# Minibinder variants against 6-carboxy-5,6,7,8-tetrahydropterin synthase

Our target was 6-carboxy-5,6,7,8-tetrahydropterin synthase from Ignavibacteriota, with this sequence: MKIAKEFRWEMGHRLQCHKGKCYNLHGHSYKLLVEFSGGIEDNGMVLDYFDVKEIVGPIVEELDHAVIIYNKDTALLEAIKNLNSAHVVVNFESTAENLCRYFLKKIKEAKLPSNITDIMVKVYETENTYAEESVCLIDYSNHD

We started from this 64-residue minibinder: SREADDAYYEALEQLKNLLRAKLAKLLREGGPQREIDSVQAIIEKTMQAMADFVQEVAEREANQ

Folding the sequences together gives this model.
Amino acid sequence: MKIAKEFRWEMGHRLQCHKGKCYNLHGHSYKLLVEFSGGIEDNGMVLDYFDVKEIVGPIVEELDHAVIIYNKDTALLEAIKNLNSAHVVVNFESTAENLCRYFLKKIKEAKLPSNITDIMVKVYETENTYAEESVCLIDYSNHD
Amino acid sequence: SREADDAYYEALEQLKNLLRAKLAKLLREGGPQREIDSVQAIIEKTMQAMADFVQEVAEREANQ
């Protein structure tokens, strides 16, 4: 059984290795779709939507109204630190693909109930363009 | 170095432009006054940092 919830935030970024519009610092109205797959528990739910909000909400809130900075973009990092402005430093270029990996890592760190088997995320930079990634939480090597 | 100085100043200028775009959106959409005031304060701080950096570079060149 699958359940899903959407999240939205405003974030600035630039892609240091990119030539063109993405090299200049700019913002997006991002959307995250998070899908949990698992068995239905005794309460009739896979995962309560309030619990989904409590797991994912803080991750999104940290990025909201901030600038995400690749740690190799030293000029931007130095500038934003001197301003003491809201930012998040990461060790990857902030492509939609890499943001998917970031969200999956963060959600996995939030100790999920044992009935949850899979997580899928979609990161939208526009209404119609997205990257998608998923992870299986079950270790199939031991199920025999 | 001059290349590092130019990159730092450009990063500040790009931050100013992003914040001005955010302010324009808040004003157009009638956003909360506290958020408008906060964004304006950060713009002023960014512009001050840009001015301070120009003066710092000029002082370094005068002391060569």
């Amino acid at each position: 059984m699958k359940i899903a919830k959407e999240f939205r935030w405003e974030m600035g970024h630039r892609l240091q290795c990119h030539k063109g519009k993405c090299y200049n610092l700019h913002g997006h109205s991002y959307k995250l779709l998070v899908e949990f797959s698992g068995g239905i528990e005794d309460n009739g739910m896979v995962l309560d939507y309030f619990d989904v909000k409590e797991i994912v909400g803080p991750i999104v809130e940290e990025l909201d109204h901030a600038v995400i900075i690749y740690n190799k973009d030293t000029a931007l990092l130095e500038a934003i630190k001197n301003l003491n402005s809201a930012h998040v430093v990461v060790n990857f270029e902030s492509t939609a693909e890499n943001l998917c990996r970031y969200f999956l890592k963060k959600i996995k760190e939030a100790k999920l109930p044992s009935n949850i088997t899979d997580i899928m995320v979609k990161v939208y930079e526009t209404e119609n363009t997205y990257a998608e990634e998923s992870v299986c939480l079950i270790d199939y090597s031991n199920h025999d | 170095s001059r290349e590092a100085d130019d990159a730092y100043y450009e990063a500040l200028e790009q931050l100013k432009n992003l914040l001005r775009a955010k302010l324009a959106k808040l004003l157009r959409e009638g956003g909360p006054q506290r958020e408008i005031d906060s964004v304006q304060a950060i713009i002023e701080k960014t512009m001050q940092a840009m001015a301070d950096f120009v003066q710092e570079v000029a002082e370094r060149e005068a002391n060569q």

Let me walk you around the site. On one side lay a target helix running through Ala75 to Leu83, with several nonpolar side chains. On the other lay strand residues, including Glu10, Gly12, His26 and Val67, and loop residues such as Arg14, Leu25 and His65. The starting binder could not be placed on the target with confidence. Keep in mind that all the structures and binding outcomes here were computed, and none was measured. A script chose the mutations, making each on the best design so far.

1. I42E left the binder's predicted hold on the target looser than at the start. The mutation put a negative charge in place of a branched hydrocarbon on the binder's second helix. Neither version had a reliable position on the target, so I have no contacts with which to explain the result. The starting design stayed.

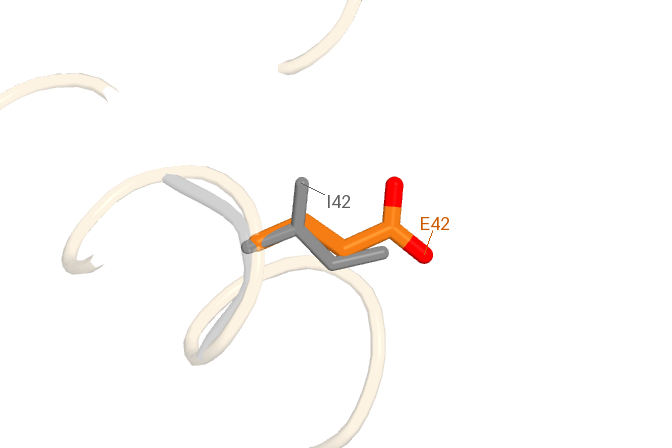
I42E, with the old binder laid onto the new pose, the old side chain gray and the new one orange; target residues, blue in these close-ups, are too distant to appear here. In every panel, a dashed line is a polar contact in that particular model; only those that persist from model to model count as bonds in the text.

2. Variant T46L was classed as lowering predicted affinity. Here, also on the second helix, a small side chain with a hydroxyl became a larger, purely nonpolar one. Once again the binder's placement was uncertain both before and after, which left the cause open. Thr46 was kept.

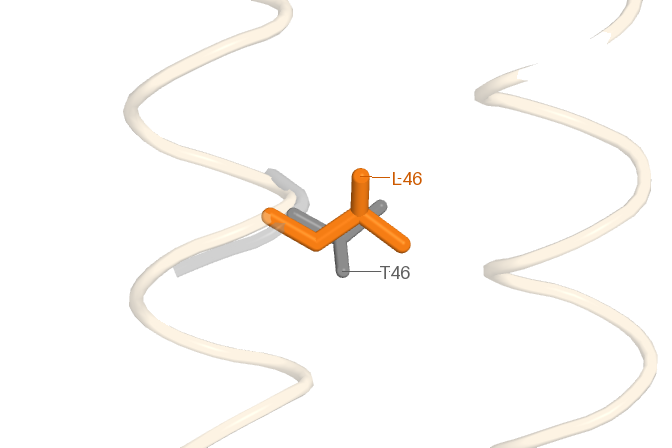
T46L, with the old binder laid onto the new pose and no target residue near enough to draw.

3. With L18Y, the design ranked far above the best design so far in predicted binding. Now we had a well-defined complex to look at. Tyr18, on the binder's first helix, packed against the target's Gly12, Leu25, His26 and Val67, and formed a hydrogen bond with the Gly12 backbone. Glycine leaves room for a ring to approach the main chain, so I infer that tyrosine's flat face and hydroxyl anchored the binder as leucine could not. L18Y was carried forward.

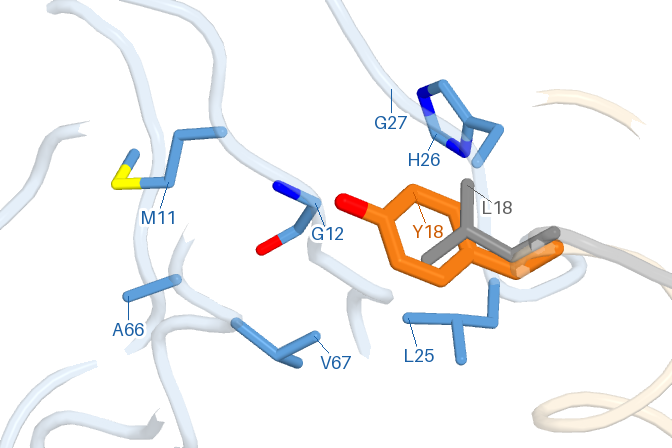
L18Y beside target residues including Gly12, Leu25, His26 and Val67.

4. For Y18S, the computed verdict was strongly detrimental. Tyr18 had rested against the target around Gly12 and His26, whereas with serine the binder had no dependable placement. Notice that serine also carries a hydroxyl. Presumably that group was of little use without a ring to extend its reach and supply a packing surface. Tyr18 stayed.

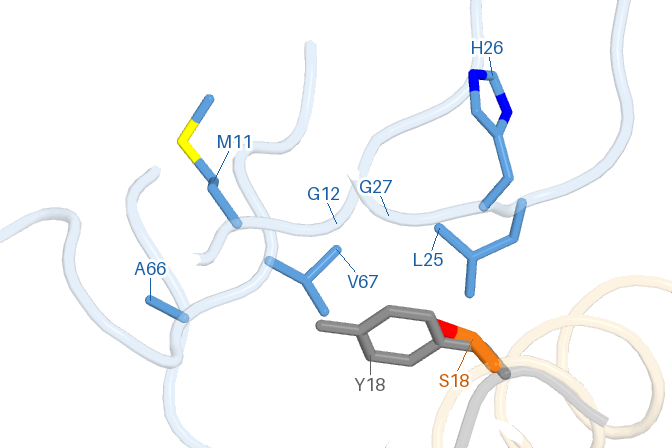
Y18S laid onto the earlier design's pose, near the target's Gly12, Leu25, His26 and Val67.

5. Predicted affinity after L12V turned out much lower. Leu12, on the first helix, had leaned on Ala79 and Leu83 of the target helix, and with valine the complex became uncertain. Valine is nonpolar too, but it is shorter and less comfortable in a helix, and either property may have mattered. The mutation was dropped.

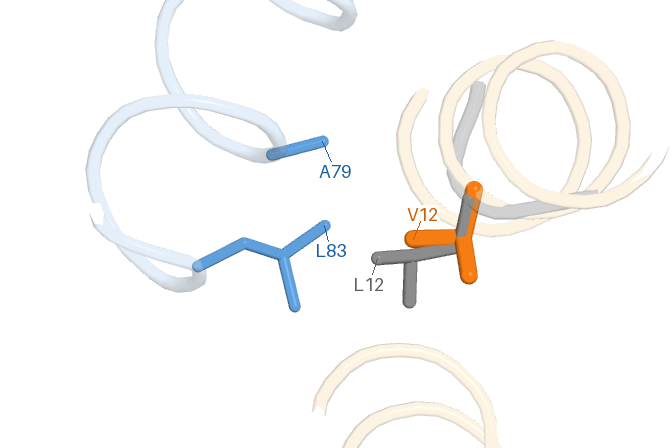
L12V laid onto the earlier design's pose, with the target's Ala79 and Leu83.

6. The modelled effect of K25R on binding was favorable. The binder's Lys25, further along the first helix, had formed a salt bridge with target Glu10 and a hydrogen bond with target Ser29. Arginine kept only the salt bridge. My reading is that its broad guanidinium group paired better with the carboxylate, enough to outweigh the lost bond. K25R joined L18Y in the best design so far.

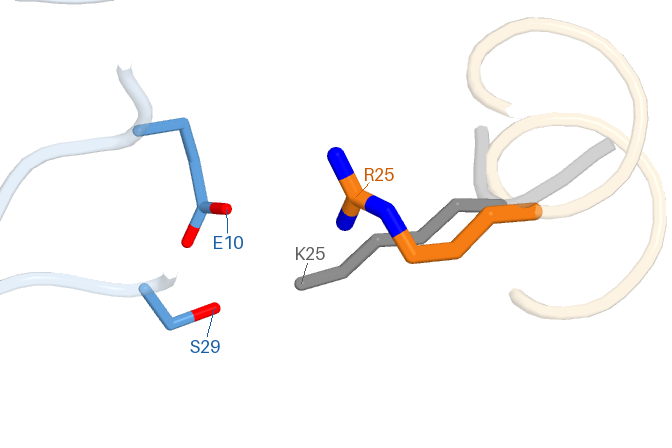
K25R with the target's Glu10 and Ser29.

7. L15V left the binder's predicted grip about as it was. In the middle of the first helix, Leu15 had touched the target's Leu25, Leu76, Ala79 and Ile80, while valine touched Leu25, Ile80 and Leu83. Binder Leu12 also gained contact with target Leu83, but binder Ala11 and Ile42 parted from target Leu76 and Ser85, respectively. The nonpolar packing seemed to rearrange without net benefit, and Leu15 stayed.

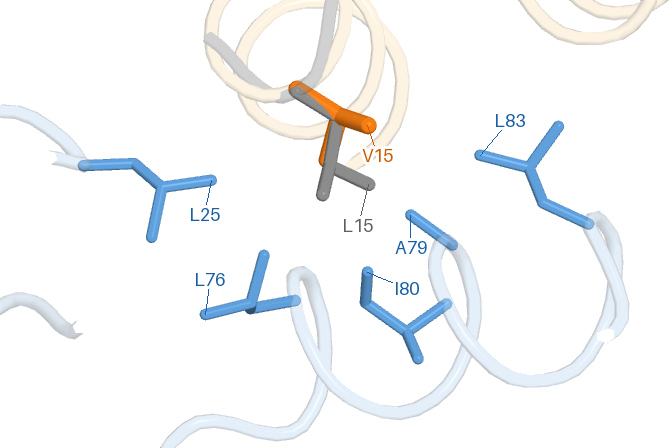
L15V among the target's Leu25, Leu76, Ala79, Ile80 and Leu83.

8. Variant K45A was classed as sharply reducing predicted affinity. From the second helix, Lys45 had lain against target Leu83 and hydrogen-bonded to its backbone. With alanine, the binder could no longer be positioned reliably. Remember that lysine has a long hydrocarbon stem as well as a charged tip, and a methyl group was probably too short to cover Leu83. Lys45 was retained.

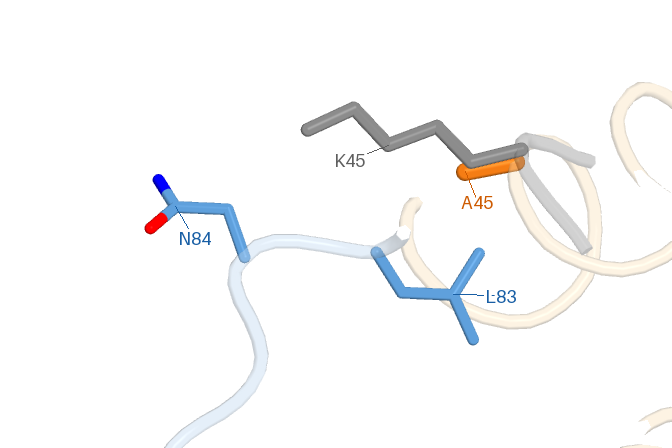
K45A with the target's Leu83 and Asn84.

9. With A21V, the binder was predicted to rank alongside the best design so far. Neither residue at this first-helix position made lasting contact with the target, which may explain the tolerance. Two hydrogen bonds did vanish elsewhere, from binder Tyr8 to target Asn82 and from binder Lys45 to the backbone of target Leu83. Apparently neither was indispensable. The mutation was not adopted.

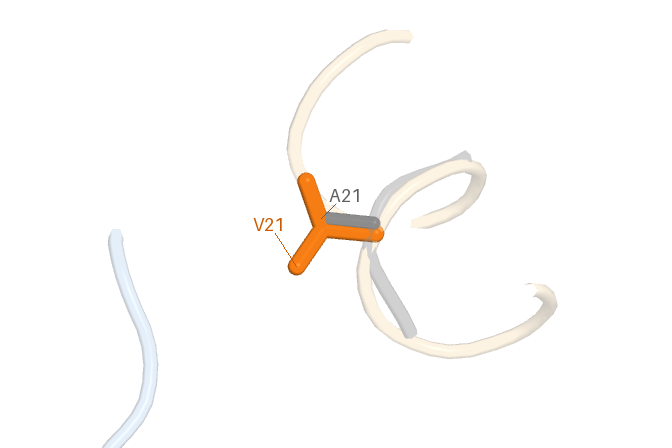
A21V, with no target residue close enough to be shown.

10. The computed verdict on Y8M was detrimental. Tyr8, early in the first helix, had packed against the target's Glu78 and Ala79 and hydrogen-bonded to Asn82. Methionine preserved the packing without that bond, and binder Lys45 lost its bond to the target backbone as well. Both bonds had just disappeared harmlessly with A21V, so I suspect that a flexible chain also fitted this surface less well than tyrosine. Tyr8 stayed.

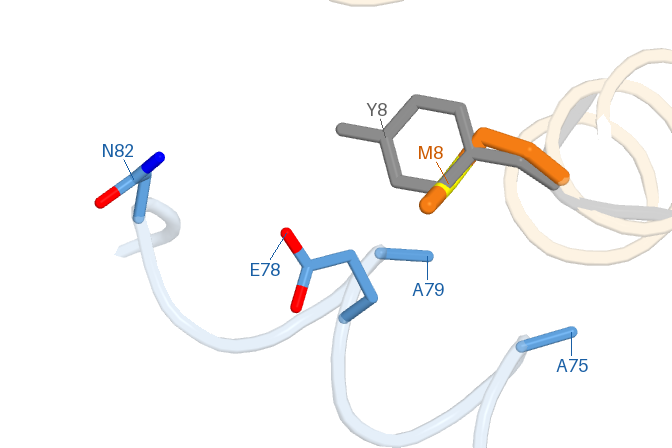
Y8M facing the target's Ala75, Glu78, Ala79 and Asn82.

11. Modelled affinity following Q14M came out lower. Gln14, on the first helix, had hydrogen-bonded to the target's Arg14 and Leu25 backbone while resting against Asn24. Methionine offered only packing, against target Arg14, Tyr23 and Asn24. Elsewhere, binder Glu10 gained a hydrogen bond to target Tyr23, and binder Ile42 lost touch with target Ser85. The loop probably favored an amide that could satisfy its polar groups. Gln14 was kept.

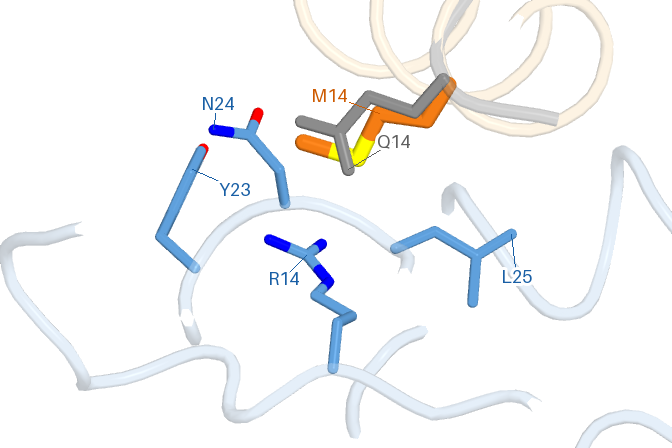
Q14M beside the target's Arg14, Tyr23, Asn24 and Leu25.

12. The predicted effect of E10D on binding was neutral. The binder's Glu10, on the first helix, had no consistent partner, and the shorter aspartate only grazed target Arg14. The hydrogen bonds from binder Tyr8 and Lys45 dropped out again. Keeping the same charge at the rim of the interface plausibly changed little, and the best design so far stood.

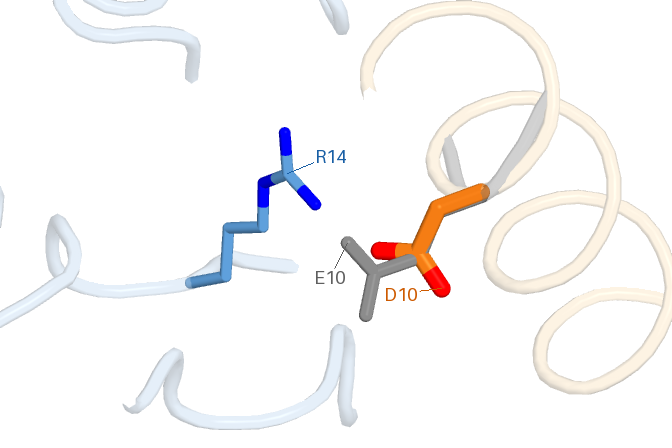
E10D with the target's Arg14.

13. Y8L left the modelled hold on the target far looser. Where tyrosine had engaged the target's Glu78, Ala79 and Asn82, leucine found no stable contact, and the binder shifted. Binder Ala11 came away from target Leu76, and binder Lys45 lost its hydrogen bond to target Leu83. That suggested position 8 helped seat this end of the helix. The variant was set aside.

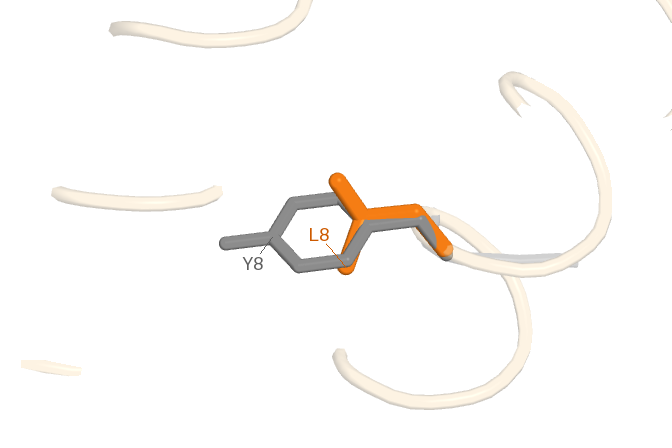
Y8L, with the old binder laid onto the new pose and no target residue within drawing range.

14. Variant A21K was classed as preserving predicted affinity. Like alanine and valine before it, lysine found no steady partner on the target, and the same two hydrogen bonds from binder Tyr8 and Lys45 went missing. Position 21 had now accepted both bulk and charge, as you might expect of a residue outside the interface. With nothing gained, Ala21 stayed.

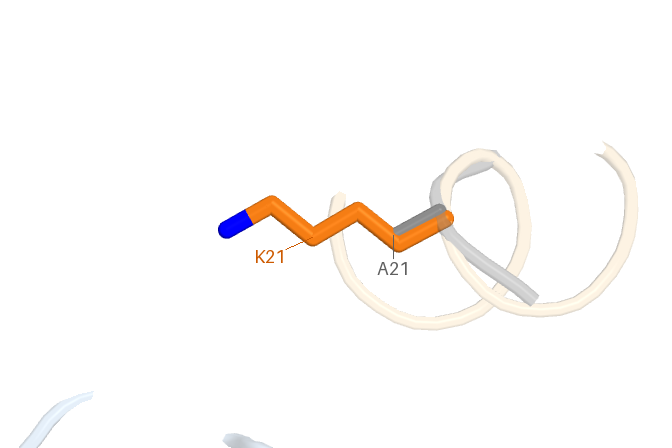
A21K, with no target residue near enough to appear.

15. With Y8F, predicted binding ranked far below that of the best design so far. Only a hydroxyl was removed, yet a binder that had sat against target Glu78, Ala79 and Asn82 now lacked a trustworthy placement. It is tempting to blame the Asn82 hydrogen bond, but neutral variants had lost it too, and methionine suffered less without it. The contacts did not explain the size of this drop. Tyr8 remained.

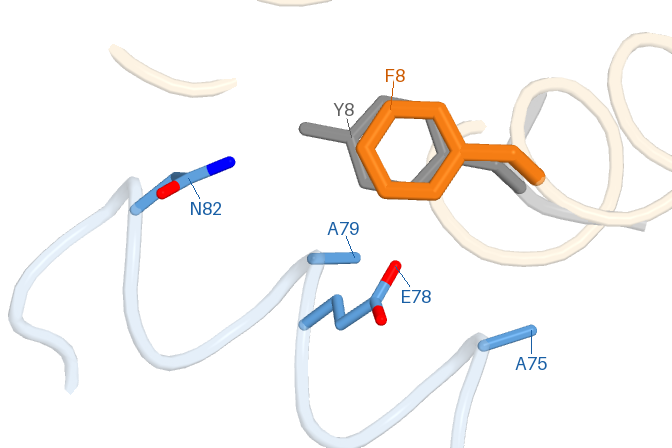
Y8F laid onto the earlier design's pose, with the target's Ala75, Glu78, Ala79 and Asn82.

16. For L15F, the computed verdict was strongly beneficial. Phenylalanine kept leucine's contacts with target Leu25 and Ile80, and exchanged Leu76 and Ala79 for Val67, Leu83 and Ser85. Around it, binder Leu12 picked up target Leu83, binder Tyr18 traded target Val67 for Gly27, and binder Lys22 gained a hydrogen bond to target His65. Binder Ile42 gave up target Ser85. The larger ring probably filled this nonpolar hollow more completely than leucine or valine had. L15F was kept.

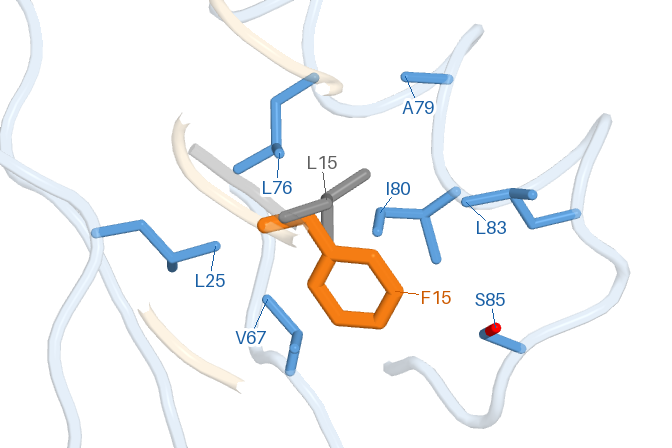
L15F among target residues including Leu25, Val67, Ile80, Leu83 and Ser85.

The best design overall carried L18Y, K25R and L15F, and ranked far above the start in predicted binding. Its sequence was: SREADDAYYEALEQFKNYLRAKLARLLREGGPQREIDSVQAIIEKTMQAMADFVQEVAEREANQ

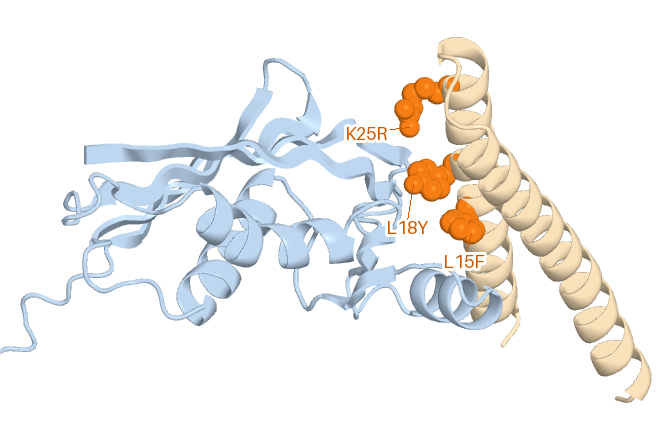
The whole final complex, with the target pale blue, the binder pale orange and the side chains that differ from the start as orange spheres.

So what did this target want from a binder? The predictions favored two aromatic residues at the center of the first helix: Phe15 in the nonpolar hollow lined by target Leu25, Val67, Ile80 and Leu83, and Tyr18 reaching the backbone of target Gly12. Along the target helix, they favored tyrosine specifically at binder position 8, leucine over the shorter valine at 12, and the long Lys45 against target Leu83. For the polar contacts, they preferred the binder's Gln14 beside the target's Arg14 and Leu25 backbone, and the binder's Arg25 opposite target Glu10.

The things to avoid, on these predictions, were shortening the side chains at binder positions 12, 18 and 45, and replacing Tyr8 or Gln14 with nonpolar residues. Valine at 15 merely matched leucine, and the mutations at binder positions 10 and 21 made little difference. I42E and T46L were disfavored too, though they were tried only before the binder had a defined position, so I would draw no structural rule from them.